# A nanobody against a Chloroflexota DUF2255 family protein

The starting design was a nanobody (VHH) set against helices and adjoining loops of a DUF2255 family protein from unclassified Chloroflexota.

Target sequence: MSFPPATLALLDRTAEVDIETRSAKGAAHRVPIWVVVDGEDVFVRTYRGDKSRWYRELRAAPGALVAGSKRIGVRAVPATDRESIRRTSDAYRAKYAKSGSLNSMLRQAVLDTTLRLEPA

Starting nanobody: QLQLVESGGGLVQAGGSLRLSCTASGSNFDMGWFRQGPGKEREFVAYIKWATGYTYYADSVKGRFTISRDNAKNTLYLQMNSLKSEDTAVYYCAAIDKGIGGSIVWGKGTRVTVSS

Co-folded model of the target and the binder:
Amino acid sequence: MSFPPATLALLDRTAEVDIETRSAKGAAHRVPIWVVVDGEDVFVRTYRGDKSRWYRELRAAPGALVAGSKRIGVRAVPATDRESIRRTSDAYRAKYAKSGSLNSMLRQAVLDTTLRLEPA
Amino acid sequence: QLQLVESGGGLVQAGGSLRLSCTASGSNFDMGWFRQGPGKEREFVAYIKWATGYTYYADSVKGRFTISRDNAKNTLYLQMNSLKSEDTAVYYCAAIDKGIGGSIVWGKGTRVTVSS
């Protein structure tokens, strides 16, 4: 199942996309993250690993991306195969070339946090 | 300063064709077309990525419209075939300077009117 093309284009062009997740007790959490698109696939990564609340919560239950006025339900699938990691790193380089924070998303230590997002 | 200049709009009969152009003053931008019909919000039409040439189309135009780019001329095109009255709108070119500190630059728009 893939996202609608209009959704893929929106995510691709949005500099910082909010991720909304919930704790086991239902408390909502919403923070900006870097979302990248390659073809029909949507990838995310965290440089903080398990210290990122959104990462832990999204691994445990579906969440939502919020870009502009659009809310997009998502679930996370680990994407730690070599090709998904390469595609994600290349997409970050293309989208965030101007950011001083780009290298934090490309370090070896964080590559295993790569997730593919799917419609939920 | 990036600038976008659209052209090619006009009056056309249903079933007809038009080709829109958008010339950018720079390069290395992802680009797209959006439209705003009477009484409606601006909506996505088509989008093309600079690096890969990968394209995305709204379902309402898929199979009828084709987005393309001439990188040597920094010009974006929208070939519109099999036009319907529902395609009547002001069409806007957009250039996307992605990433942190990036922005979307909009053209002023070109009007397309599809008559029966």

Residues are numbered sequentially along each chain, not by an antibody scheme. Binder residues F44, Y47 and Y56 lay along the target helix bearing P5, A6, L8 and A9. Farther along it, target D12 met binder Y47, K49 and K98, and target R13 rested against binder F34 and I96. Binder Y54 and Y56 reached the target loop at G39.

All structures, and all judgments of whether a mutation helped, hurt or preserved binding, were computed rather than measured. Each design was made from the best so far, the incumbent, and compared with it.

## Design 1: K98Y

Binder K98 formed a salt bridge with target D12 and lay against target K95. The K98Y variant's predicted affinity sank below the incumbent's. Tyrosine kept the K95 contact and hydrogen-bonded to the side chain and backbone of D12, but these neutral bonds apparently did not replace the charge pair.

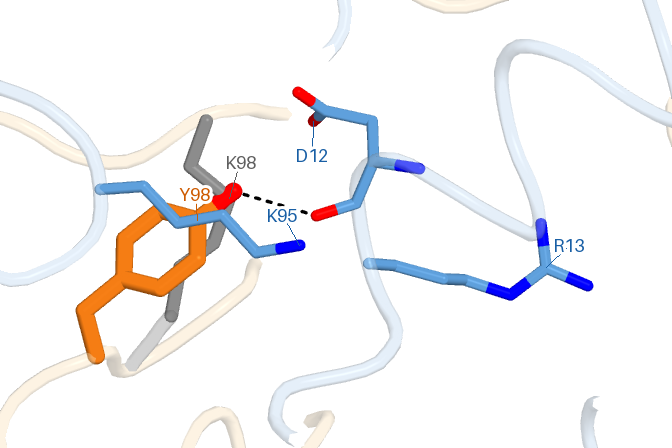
K98Y beside target D12, R13 and K95, with the old side chain gray, the new one orange and target residues blue. Here and below, any dashes link polar atoms that lie close in one sampled model; the text counts only contacts that most of the models share.

## Design 2: K98E

The same lysine, paired with target D12, had its charge reversed. Upon K98E, the complex was predicted to form far less readily. No reliable arrangement of the two proteins emerged, plausibly because an attraction to D12 had become a repulsion.

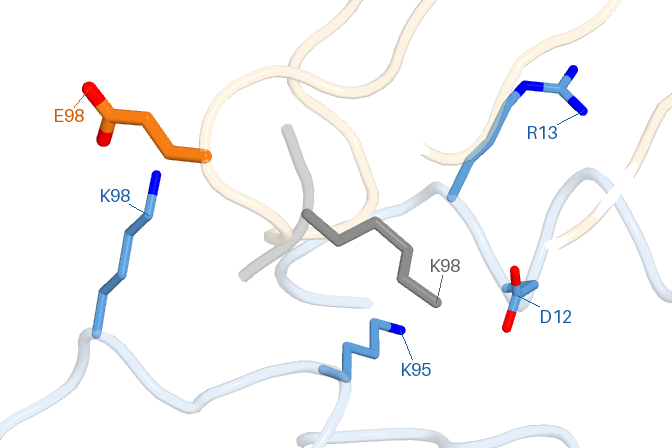
K98E laid onto the earlier design's pose, with target D12, R13, K95 and K98.

## Design 3: I96E

Binder I96 rested against target R13. Taken on its own, I96E appeared to disfavor modelled binding strongly. The variant found no dependable binding position. Although glutamate can pair with arginine, this site probably needed nonpolar packing, and a charge is costly to bury.

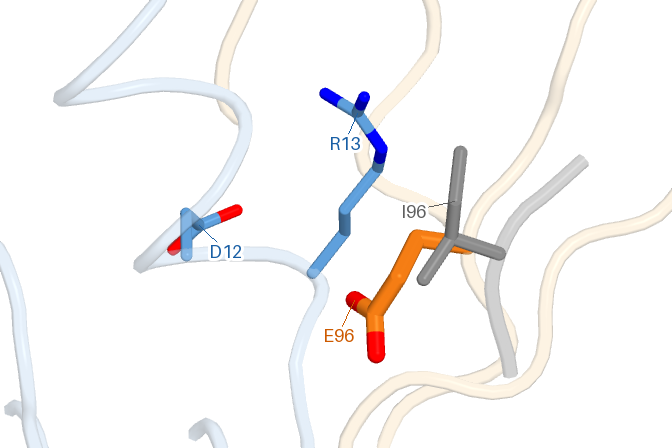
I96E with target D12 and R13.

## Design 4: I104E

Binder I104 only grazed target R13. The I104E variant's predicted affinity rose above the incumbent's. Glutamate formed a salt bridge with R13, and binder F44 gained contact with target P5. Position 104 seemed well placed to meet the arginine's charged tip without disturbing the packing around it. This design became the incumbent.

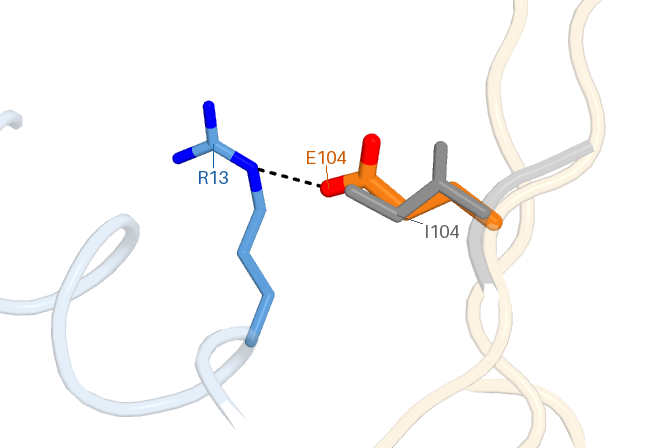
I104E with target R13.

## Design 5: Y56K

In the incumbent, binder Y56 touched target L8 and G39 and hydrogen-bonded to the G39 backbone. Upon Y56K, the modelled complex formed far less readily. Its geometry was left uncertain. A flexible, charged chain was presumably a poor substitute for a flat ring carrying a precisely placed hydroxyl.

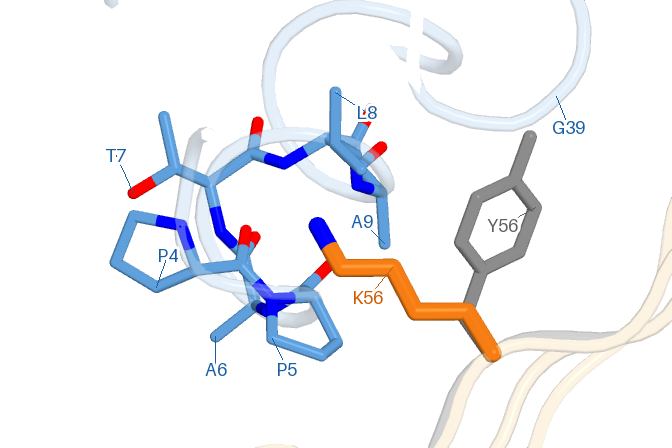
Y56K laid onto the earlier design's pose, with target P4 through A9 and G39.

## Design 6: G99N

Binder G99 made backbone-to-backbone hydrogen bonds with target A97 and K98. By itself, G99N appeared neutral for predicted binding. Asparagine hydrogen-bonded to target K98, but binder K98 lost its packing against target K95, as did binder I100 against target K98. Gain and loss may have cancelled, and the mutation was not kept.

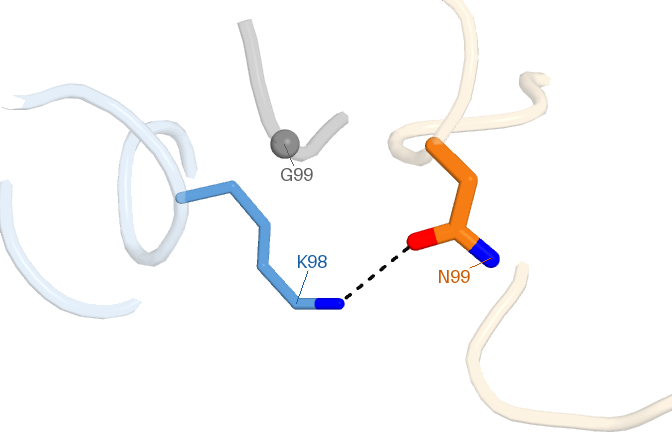
G99N with target K98, the old binder laid onto the new pose.

## Design 7: G101E

The backbone of binder G101 hydrogen-bonded to those of target A15 and K95. The G101E variant's computed affinity fell below the incumbent's. Glutamate found no lasting partner, and binder G99 and I100 lost contacts with target K98. Glycine's small size probably allowed a close backbone approach that the larger residue prevented.

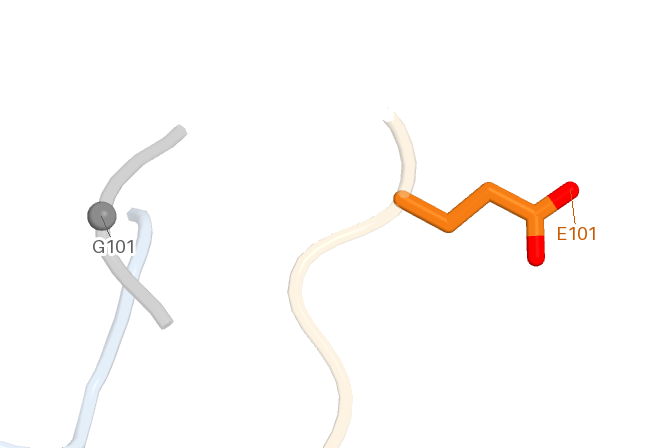
G101E, the old binder laid onto the new pose, with no target residue near enough to draw.

## Design 8: Y54M

Binder Y54 lay against target G39. With Y54M, the complex was expected to form much less readily. Methionine still touched G39, so the contacts did not explain the loss. A rigid aromatic face may cover the exposed backbone at a glycine better than a flexible chain does.

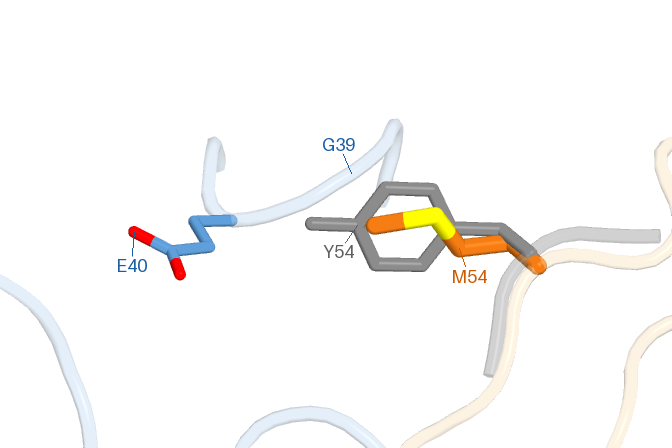
Y54M with target G39 and E40.

## Design 9: Y56S

Serine replaced the binder tyrosine that spanned target L8 and G39 and bonded to the G39 backbone. On its own, Y56S appeared to disfavor computed binding strongly. The nanobody could not be placed with confidence. Serine retained a hydroxyl, but probably lacked both the reach to deliver it and the surface to cover L8.

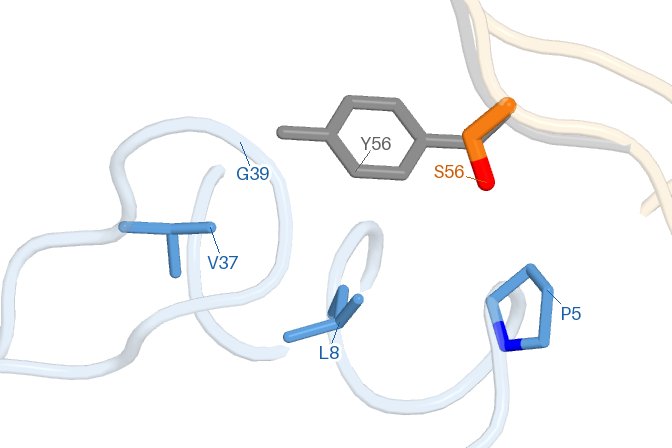
Y56S laid onto the earlier design's pose, with target P5, L8, V37 and G39.

## Design 10: K98E in the I104E background

In this incumbent, binder K98 engaged target D12 through packing, a salt bridge and a hydrogen bond to its backbone, while touching the like-charged target K95. The K98E variant's predicted affinity dropped far below the incumbent's. Again no trustworthy geometry emerged. Any attraction to K95 was apparently outweighed by placing an acid beside D12.

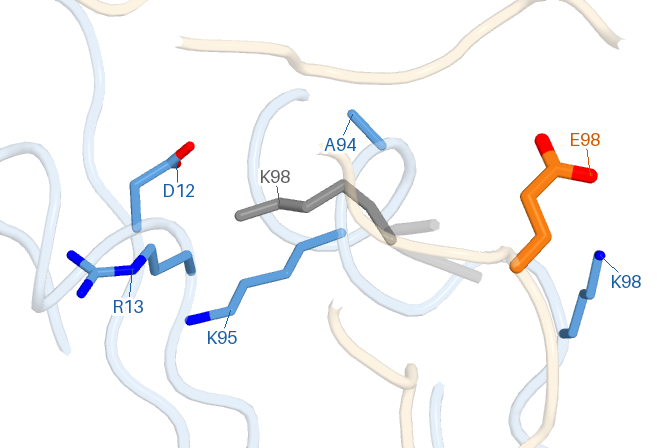
K98E laid onto the earlier design's pose, with target D12, R13, A94, K95 and K98.

## Design 11: G99A

Alanine added a methyl group to binder G99, whose backbone bonded to target A97 and K98. Upon G99A, the modelled complex formed about as readily. Alanine made no persistent target contact, and binder I100 no longer leaned on target K98, suggesting that these contacts contributed little. The incumbent stayed.

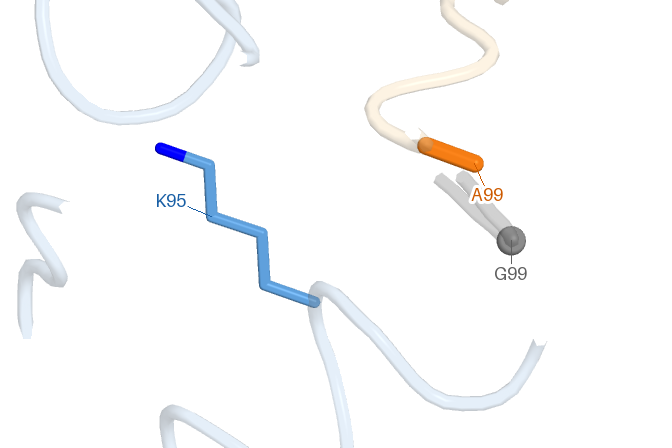
G99A with target K95, the old binder laid onto the new pose.

## Design 12: D30N

Binder D30 sat close to target D12, two negative charges side by side. Taken alone, D30N appeared to favor predicted binding. Asparagine hydrogen-bonded to D12. With almost the same shape as aspartate, the amide likely removed a repulsion while supplying a donor. D30N joined I104E in the incumbent.

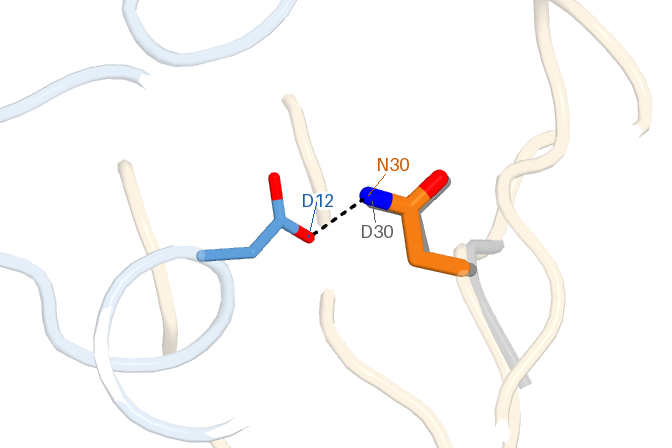
D30N with target D12.

## Design 13: Y47F

Binder Y47 lay against target A9 and D12 and hydrogen-bonded to D12. The Y47F variant's expected affinity sank far below the incumbent's. Phenylalanine kept the packing and reached target R13, but lost the hydrogen bond. Elsewhere, binder I100 gained contacts with target W34 and Y96, while binder Y56 lost its packing on target G39. The hydroxyl's bond to a carboxylate was probably worth more than the added contacts.

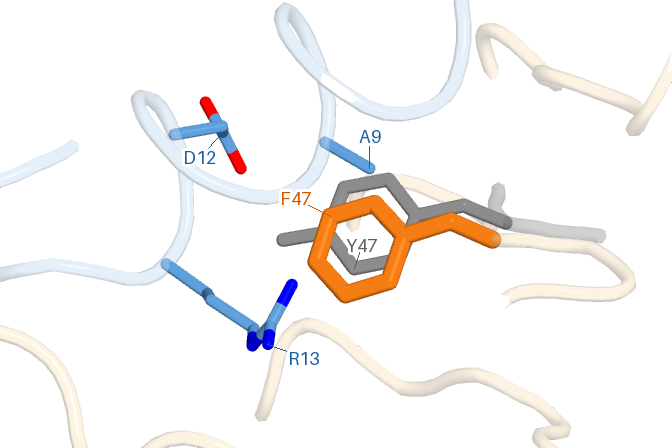
Y47F with target A9, D12 and R13.

## Design 14: Y56I

Binder Y56 now touched target P5, L8 and G39, still bonding to the G39 backbone. Upon Y56I, the complex was predicted to form far less readily. Isoleucine touched only P5, the nanobody shifted, and binder I100 met target A15 and Y96. Together with the lysine and serine results, this suggested that the site needed tyrosine's combination of reach, flat surface and hydrogen bonding.

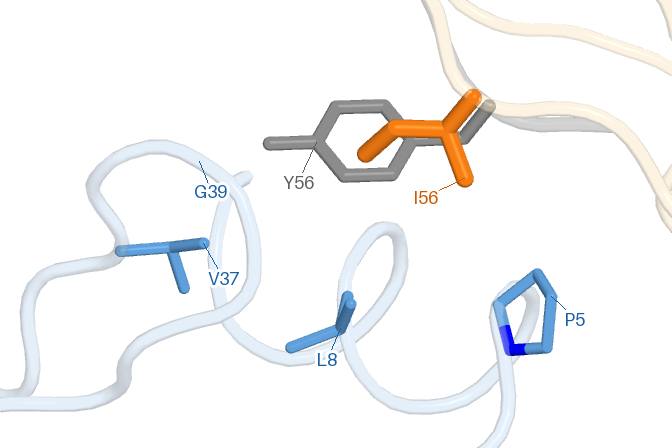
Y56I with target P5, L8, V37 and G39.

## Design 15: G99E

Binder G99 retained a backbone hydrogen bond with target K98. In isolation, G99E appeared to disfavor modelled binding. Glutamate lay against that lysine and formed a salt bridge with it, so the contacts did not account for the decline. The pairing may not have repaid the cost of stripping water from the charges.

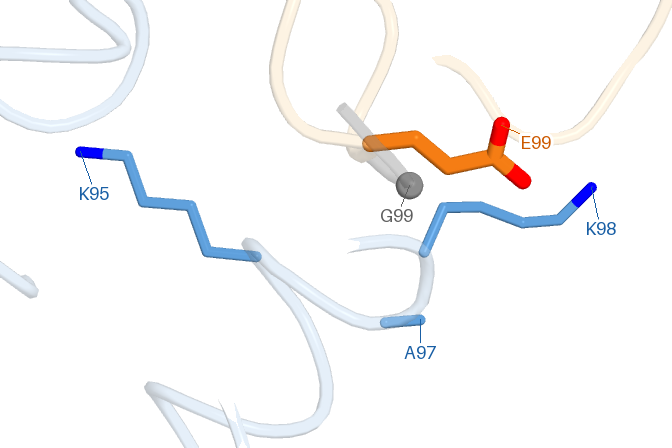
G99E with target K95, A97 and K98.

## Design 16: I96V

Valine shortened binder I96, which rested on target R13, by one carbon. The I96V variant's predicted affinity stayed roughly level with the incumbent's. Valine kept the contact, and binder Y47 also reached R13. Given the glutamate result, nonpolar character seemed to matter more here than exact size. Isoleucine was retained.

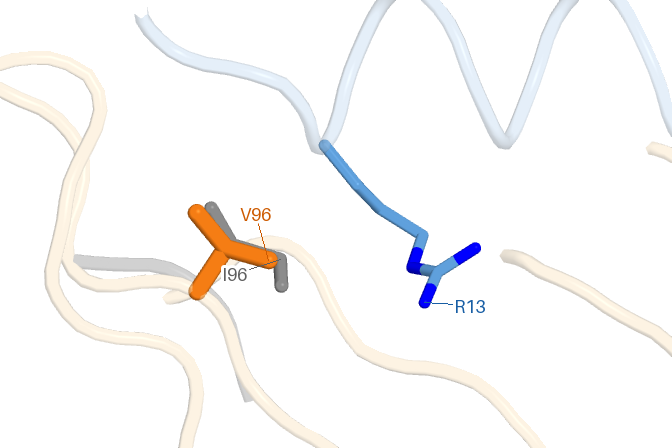
I96V with target R13.

## Design 17: G102F

Binder G102 only brushed target R13 and A15. Upon G102F, the computed complex formed more readily. The ring settled against target R13, T14, A15 and K95, probably filling vacant space where the helix gave way to a loop. Arginine and lysine, though charged, have hydrocarbon stems that suit such packing. G102F was carried forward.

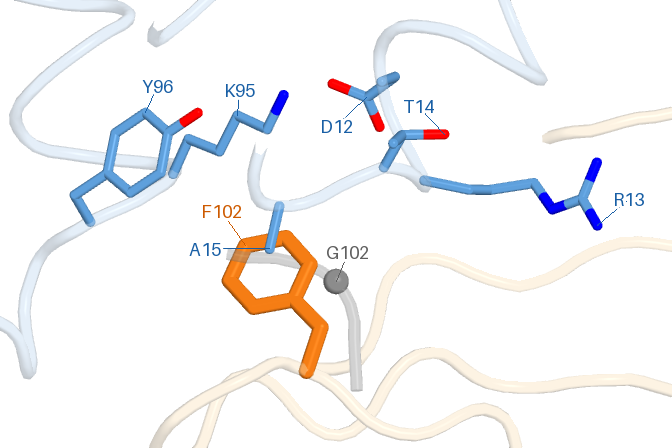
G102F with target D12, R13, T14, A15, K95 and Y96.

## Design 18: N30K

Binder N30 hydrogen-bonded to target D12. Taken on its own, N30K appeared to disfavor predicted binding strongly. Lysine made only marginal contact with D12 and no salt bridge. Binder K98 lost its packing on target K95, as did binder F102 on target T14. The longer chain probably fitted poorly, and may have crowded the positive charges of binder K49 and K98.

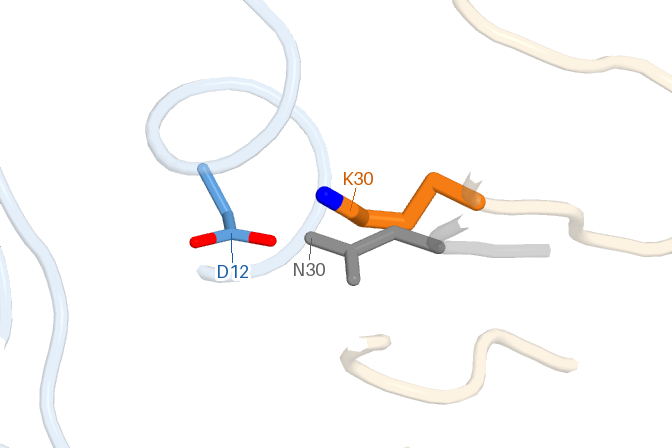
N30K with target D12.

## Design 19: A51M

Binder A51 was only just in contact with target A94. The A51M variant's computed affinity remained about level with the incumbent's. Methionine engaged A94 no more firmly, suggesting a peripheral position with room to spare. The mutation was not kept.

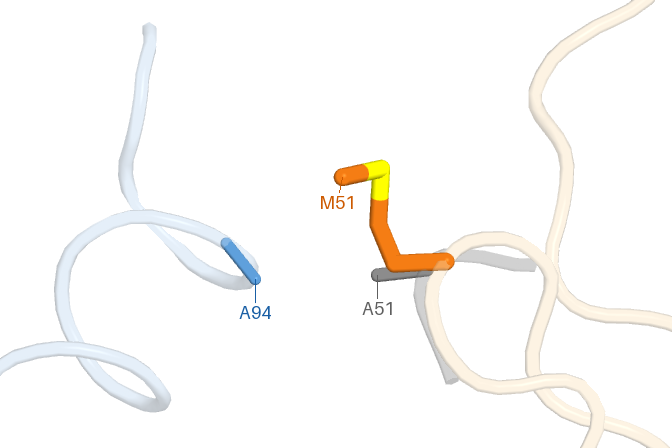
A51M with target A94.

## The resulting design: D30N/G102F/I104E

The best design carried D30N/G102F/I104E. It was predicted to bind far better than the starting nanobody, and its interface was modelled with confidence.

Final sequence: QLQLVESGGGLVQAGGSLRLSCTASGSNFNMGWFRQGPGKEREFVAYIKWATGYTYYADSVKGRFTISRDNAKNTLYLQMNSLKSEDTAVYYCAAIDKGIGFSEVWGKGTRVTVSS

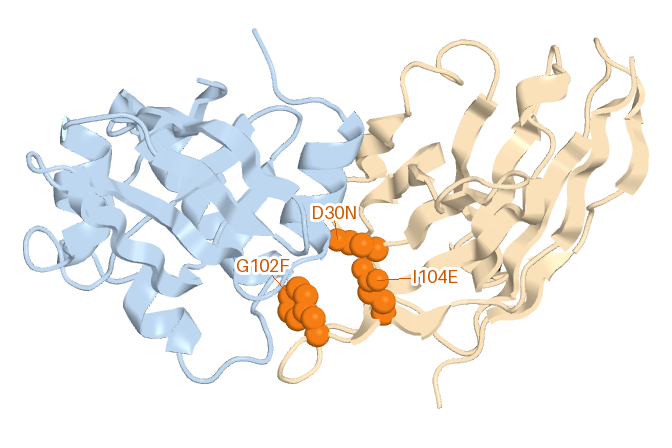
The whole final complex, target pale blue and binder pale orange, with the side chains of D30N/G102F/I104E as orange spheres.

## What the target wants from a binder

The predictions favored surrounding target D12 with well-placed donors and positive charge: binder N30, Y47 with its hydroxyl, and K49. Lysine was also preferred at binder position 98, although in the final complex it touched target K95 and bonded to the backbone of target A94 instead of pairing with D12.

Around target R13, they favored nonpolar packing from binder F34, isoleucine or valine at 96, and phenylalanine at 102, with glutamate at 104 to meet the charge. Binder F44 covered target P5, A6 and A9, and tyrosines were preferred at binder positions 54 and 56, against target G39.

On the binder, the predictions argued against acids at 96, 98, 99 and 101, either charge at 30, and replacing the tyrosines at 47, 54 and 56. Methionine at 51 and small neutral residues at 99 were tolerated without benefit. The predicted gains came from relieving a repulsion and building up marginal contacts near target D12 and R13 while leaving the established anchors in place.